Researcher: This site mixes oily and aromatic side chains with acidic loops, so a binder must cover greasy surface without stranding charges away from water. The target is an outer membrane beta-barrel protein from Flavobacteriaceae: MTSKLKLLTTLMILFSIADTYCQNFEFGVSGGLLNGSSRVMENNASASYSDTGFYLGLYSKIQLNKKIMIIPEIDYGNLNDSSFGFLSARVGYYLNHSFYLQGGGQMTYLFDVLNDEISKTGLDLSLGIGYDITNKFNIQARYALELTNRIKEPTTDVKGKFNWLHIGLGYTF

The starting binder is a nanobody: QVQLVESGGGLVQAEGSLRLSCLVSGDMDNMFFKGWYRQAPGKQREFVARILAAGRIYYADSVRGRFTISKDNSKKTLYLQMGSLQPEDTAVYYCRLFNFRSYWGQGTQVTVSS

Structure prediction before any mutation:
Amino acid sequence: MTSKLKLLTTLMILFSIADTYCQNFEFGVSGGLLNGSSRVMENNASASYSDTGFYLGLYSKIQLNKKIMIIPEIDYGNLNDSSFGFLSARVGYYLNHSFYLQGGGQMTYLFDVLNDEISKTGLDLSLGIGYDITNKFNIQARYALELTNRIKEPTTDVKGKFNWLHIGLGYTF
Amino acid sequence: QVQLVESGGGLVQAEGSLRLSCLVSGDMDNMFFKGWYRQAPGKQREFVARILAAGRIYYADSVRGRFTISKDNSKKTLYLQMGSLQPEDTAVYYCRLFNFRSYWGQGTQVTVSS
């Protein structure tokens, strides 16, 4: 049996395995309103700012049982020409057939920040809710609290953090 | 909407001084950080000095002790006082503000002759 035939046979087997799991594994697109807020704190002094723009995302729904799903998502966000990346993995828990709570982790990336300014990467705790309007359309809201400090200087007591609010619609294929 | 205009660049002899100004049209107070960067010919843009929102100031090692960053909120102006200038300080100097929206000035040329 030639190497090409073995490769084709292997690919056909892998495709069959993936097809078997399709009903528990869905993909979708999302988009909506993104609000970002920032806070810098030092010696009991603080300053804050917020702005609003949009996000677009690609997600999957991995249904573990009737109540529990996992939602990995990658997002692009924009606040008036400043660009951000988001990678999240959230657990959804259905309280009924349409309404769910969600929570998980999120990593954020600041595209418009130079390496020597502040940390481009941050880790967040995400909490939120969602509602399946139909089998294909959903609406959700989630809030992310940054757990990391954006200030790079390790000997300073200055803290800089970003928090995020995603409110949007999803369409599952 | 925020616009930045740098001024105060020019030609100066080594060991001389210059003061750069960045006039901010719009809100300057609510920035995560404010700063100055520079780009020499054929090199990457590099950090010079930064003020964080809470007031903490940072300098690049190459300019510490020679340059001073300051601001005047009433005049909506960010300053860079440059002293003991050397030929290697020759670059285009840029004003930068950041608060989720990224703002850069067009730059002002500083040339230090030996």

Modeller: Numbering runs sequentially along each chain, without an antibody scheme. All structures and outcomes here are computed, so they are plausible estimates rather than measurements.

Researcher: In the binder's CDR3 loop, Asn99 rests against target Tyr49 and hydrogen-bonds to it. Does N99Q make the binder attach better?

Modeller: Yes, it is predicted to. Gln99 stays against Tyr49 but bonds to target Ser38, probably helped by its extra methylene. This mutant becomes the reference, the design that edits build on and are compared with.

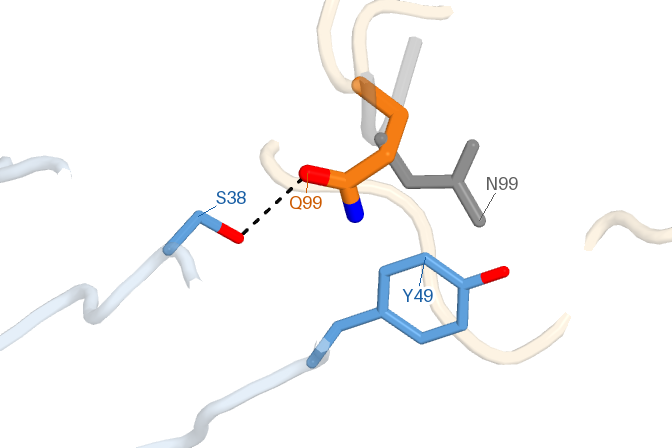
N99Q is shown with the old side chain gray, the new one orange, and target Ser38 and Tyr49 blue. In every panel, a dashed line is a polar contact in that particular model; some don't hold up in repeat predictions, and the text doesn't count them.

Researcher: Phe32 in CDR1 touches target Ser38, Val40, Ile151, Gly160 and Phe162. Does F32I leave binding unchanged?

Modeller: No, predicted binding goes down. Isoleucine keeps only Ser38 and Val40, and its shape may suit this patch poorly. Phe32 stays.

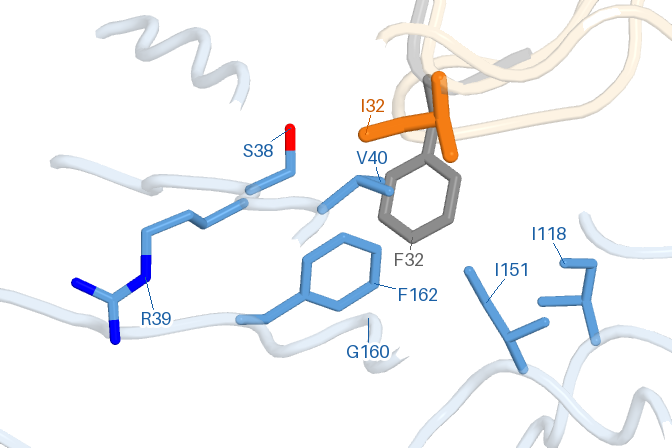
F32I is shown near target Ser38, Val40 and Phe162.

Researcher: Phe98 in CDR3 meets target Val113, Ile118 and Phe162. Would F98I be a stronger or weaker candidate?

Modeller: Stronger, by prediction, and it becomes the reference. Ile98 lies against target Glu117 and Ile118, while binder Phe33 gains contact with target Glu117 and Ile151. The smaller residue may let its neighbours settle closer, although binder Arg96 loses its salt bridge to Glu117.

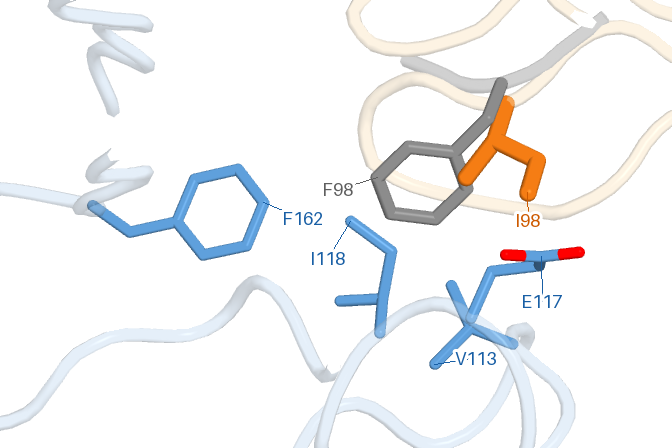
F98I is shown beside target Val113, Glu117 and Ile118.

Researcher: In CDR2, Ala54 touches target Glu42, Ala45 and Ser46, and Tyr58 touches target Glu153. Do A54L and Y58R together improve attachment?

Modeller: No, it is modelled about as before, so neither is kept. Leucine adds target Val40, Met41 and Ala47, and arginine pairs with target Glu117. Losses elsewhere, including binder Tyr37's hydrogen bond to Glu117, may offset those gains.

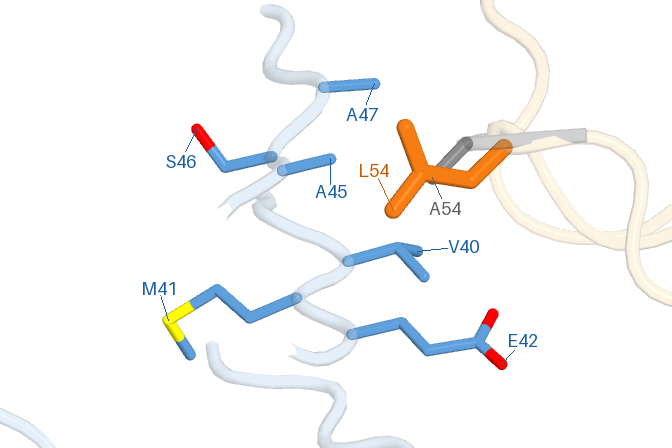
A54L is shown along target Val40, Glu42 and Ser46.

Researcher: Arg56 in CDR2 forms a salt bridge with target Asp157 and contacts Glu42 and Val158. Does R56S leave binding unchanged?

Modeller: Yes, essentially, in the prediction. Serine retains a backbone hydrogen bond to Glu42 and adds one from its hydroxyl, perhaps compensating for the lost bridge. The reference stands.

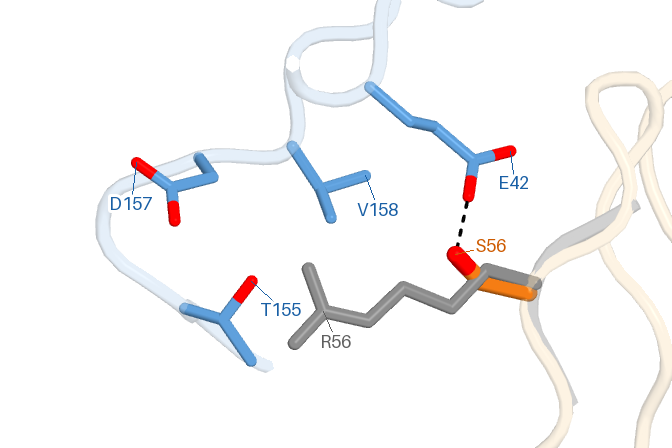
R56S is shown near target Glu42 and Asp157.

Researcher: Binder Gln99 bonds to target Ser38 and leans on Tyr49. Is the Q99M mutant stronger or weaker?

Modeller: Weaker, the prediction suggests. Methionine still touches Tyr49 but loses the hydrogen bond, which implies that the polar tip matters as well as length. Gln99 stays.

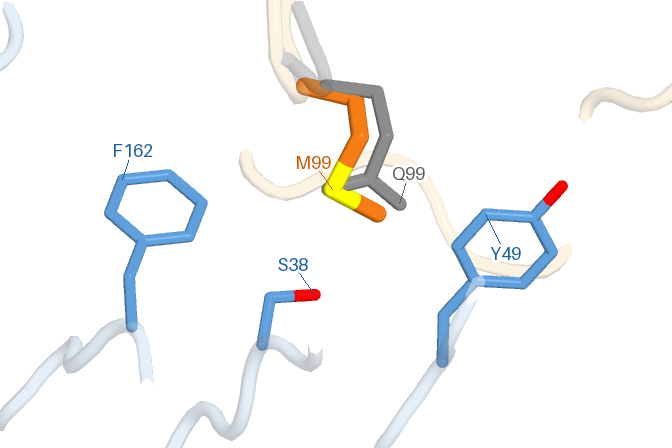
Q99M is shown beside target Ser38 and Tyr49.

Researcher: Binder Tyr58 rests on target Glu153. Does the Y58W mutant attach better?

Modeller: No, expected binding is about the same. The larger ring also reaches target Thr156, but more surface here apparently buys little. The edit is dropped.

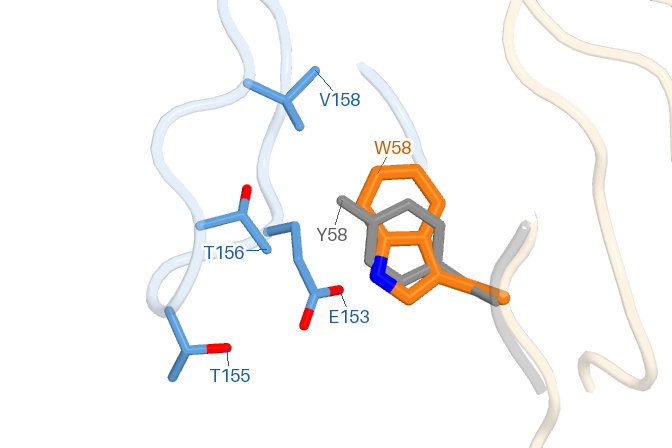
Y58W is shown near target Glu153 and Thr156.

Researcher: Binder Phe32 now spans target Ser38, Val40, Ile118, Ile151, Gly160 and Phe162. Does F32L leave binding unchanged?

Modeller: Yes, computed binding holds about level, and the reference stands. Leucine keeps Ser38, Val40 and Phe162, so an aromatic ring seems dispensable here.

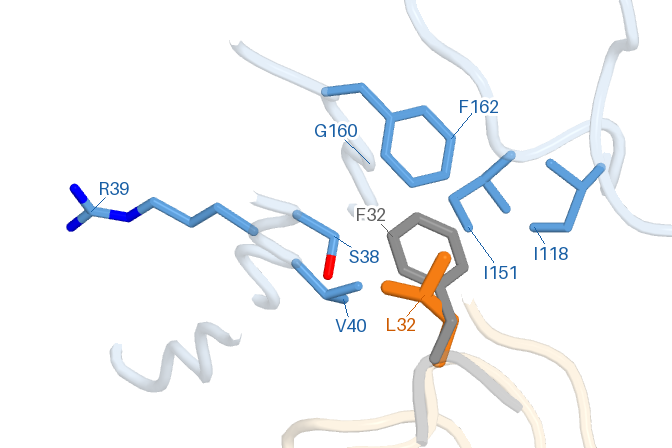
F32L is shown among target Ser38, Val40 and Phe162.

Researcher: Binder Tyr58 touches target Glu153, and Ser102 in CDR3 shares a backbone hydrogen bond with target Asp112. Would Y58K with S102D be stronger or weaker?

Modeller: Stronger, as modelled, and both enter the reference. Lys58 only grazes Glu153. Asp102 keeps the backbone bond and adds a hydrogen bond to target Leu114's backbone. Carboxylates are good acceptors for backbone amides, which could explain the gain, but neither edit is isolated.

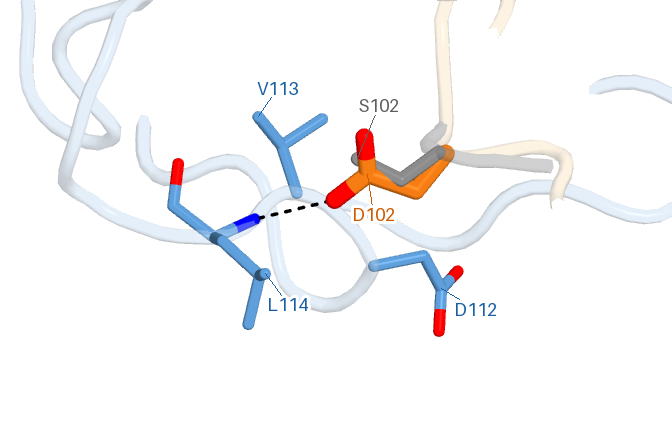
S102D is shown beside target Asp112, Val113 and Leu114.

Researcher: Asn30 in CDR1 lies against target Tyr49. Does N30R improve attachment?

Modeller: No, it is predicted about as before. Arginine keeps Tyr49 and adds target Ser48 but forms no salt bridge, so its charge probably contributes little. Asn30 stays.

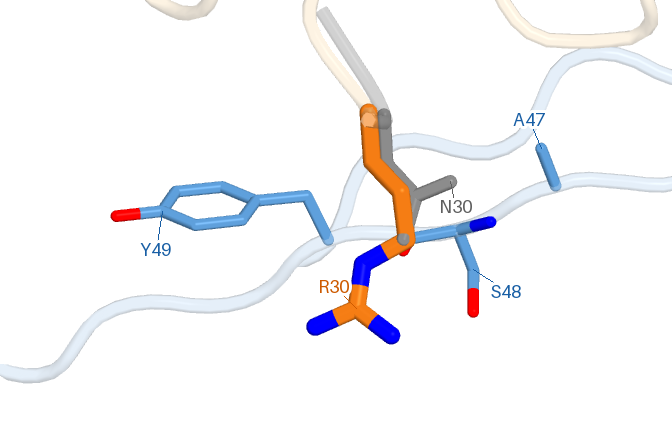
N30R is shown near target Ser48 and Tyr49.

Researcher: Leu52 in CDR2 contacts target Ile151. Is binding unchanged after L52H?

Modeller: Yes, by prediction. Histidine gives up Ile151 for a hydrogen bond to target Glu153 and contact with Val158, apparently an even trade. The reference stands.

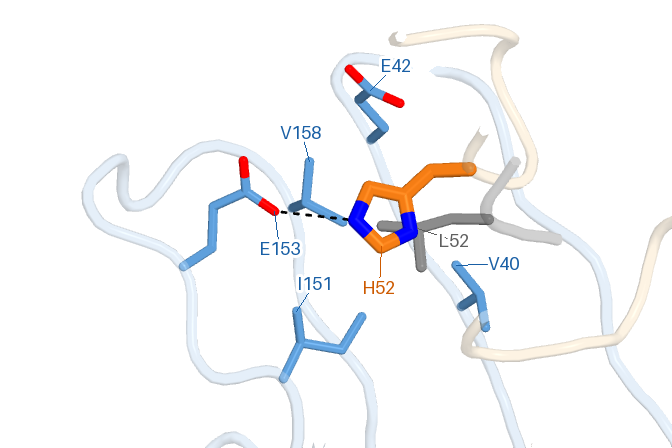
L52H is shown among target Ile151, Glu153 and Val158.

Researcher: Phe100 in CDR3 sits against target Gly36, Ser37, Tyr49, Leu79 and Phe84. Would F100N be stronger or weaker?

Modeller: Far weaker, the prediction says. Asparagine retains only Phe84. A small polar amide probably cannot cover this largely hydrophobic strand surface as a ring does. Phe100 stays.

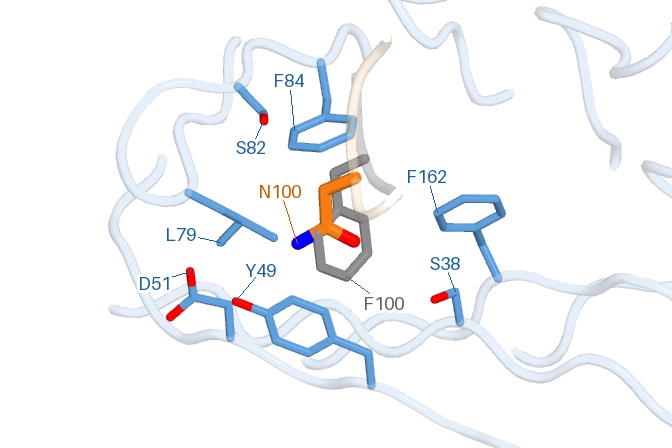
F100N is shown near target Tyr49, Leu79 and Phe84.

Researcher: Binder Leu52 still touches target Ile151. Does the binder attach better after L52T?

Modeller: Yes, it is expected to, and this becomes the reference. Threonine hydrogen-bonds to target Glu42, as does binder Ala53's backbone, while binder Arg56 loses its bond there. Since histidine brings no gain, the small hydroxyl's placement may matter more than polarity alone.

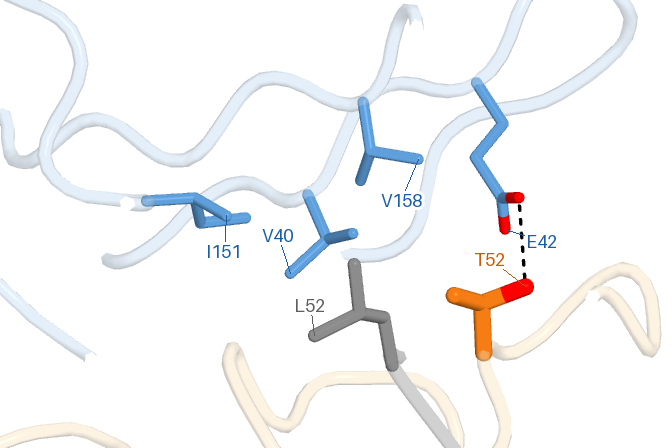
L52T is shown near target Glu42 and Ile151.

Researcher: Binder Phe100 now also reaches target Phe162 and Trp164, while binder Asp102 holds the target loop from Asp112 to Leu114. Do F100T and D102H leave binding unchanged?

Modeller: No, predicted binding falls steeply, and neither is kept. Threonine touches only target Gly36. Histidine engages target Ser82 and Asp112 but loses Val113 and Leu114. Given F100N, losing the ring is a likely cause, though D102H may contribute.

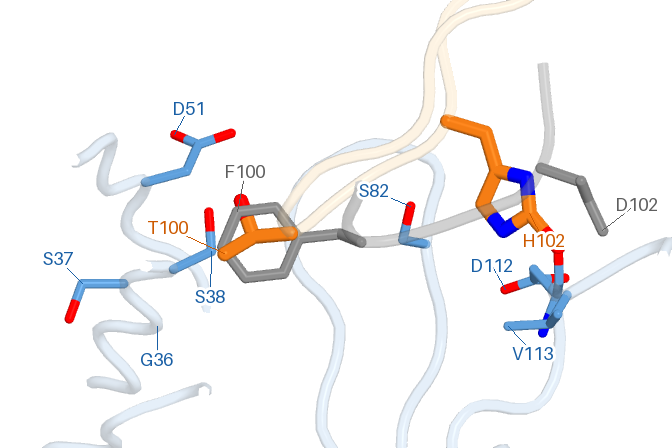
F100T and D102H are shown near target Gly36, Ser82 and Asp112.

Researcher: Binder Phe32 now touches target Ser38, Val40, Ile118, Arg150, Gly160, Lys161 and Phe162. In this setting, is F32I stronger or weaker?

Modeller: Weaker again in the prediction, so Phe32 stays. Isoleucine keeps Ser38, Val40 and Phe162, just as the tolerated leucine does, so contacts alone don't explain it. Branching next to the backbone may fit poorly here.

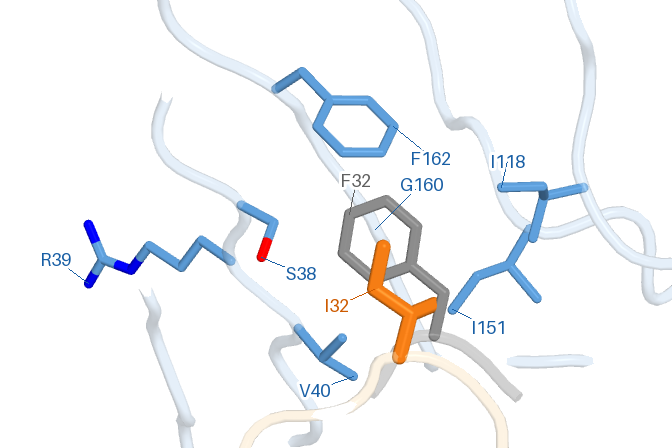
F32I is shown beside target Ser38, Val40 and Phe162.

Researcher: Which design comes out best overall?

Modeller: The one carrying L52T, Y58K, F98I, N99Q and S102D. It is predicted to bind far better than the start, with a confidently modelled interface: QVQLVESGGGLVQAEGSLRLSCLVSGDMDNMFFKGWYRQAPGKQREFVARITAAGRIKYADSVRGRFTISKDNSKKTLYLQMGSLQPEDTAVYYCRLIQFRDYWGQGTQVTVSS

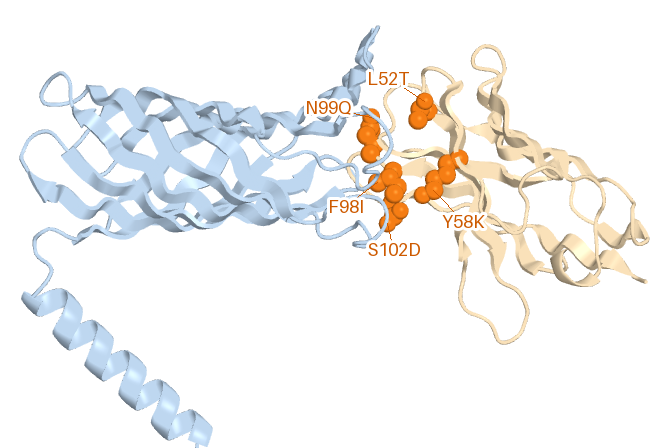
The final complex shows the target pale blue, the binder pale orange and the changed side chains as orange spheres.

Researcher: What does this target want from a binder?

Modeller: The predictions favor two hydrophobic anchors on the target's strands: phenylalanine at binder position 100, and phenylalanine or leucine at 32. At 98, they prefer isoleucine to phenylalanine.

Around these, they favor well-placed hydrogen bonds: Gln99 to target Ser38, Thr52 to target Glu42, and possibly Asp102 to the target's loop backbone, whose benefit appears only alongside Lys58. Extra bulk at 30, 54 or 58 brings no evident gain, and the salt bridge at 56 seems replaceable. They disfavor isoleucine at 32, methionine at 99 and, above all, a small polar residue at 100.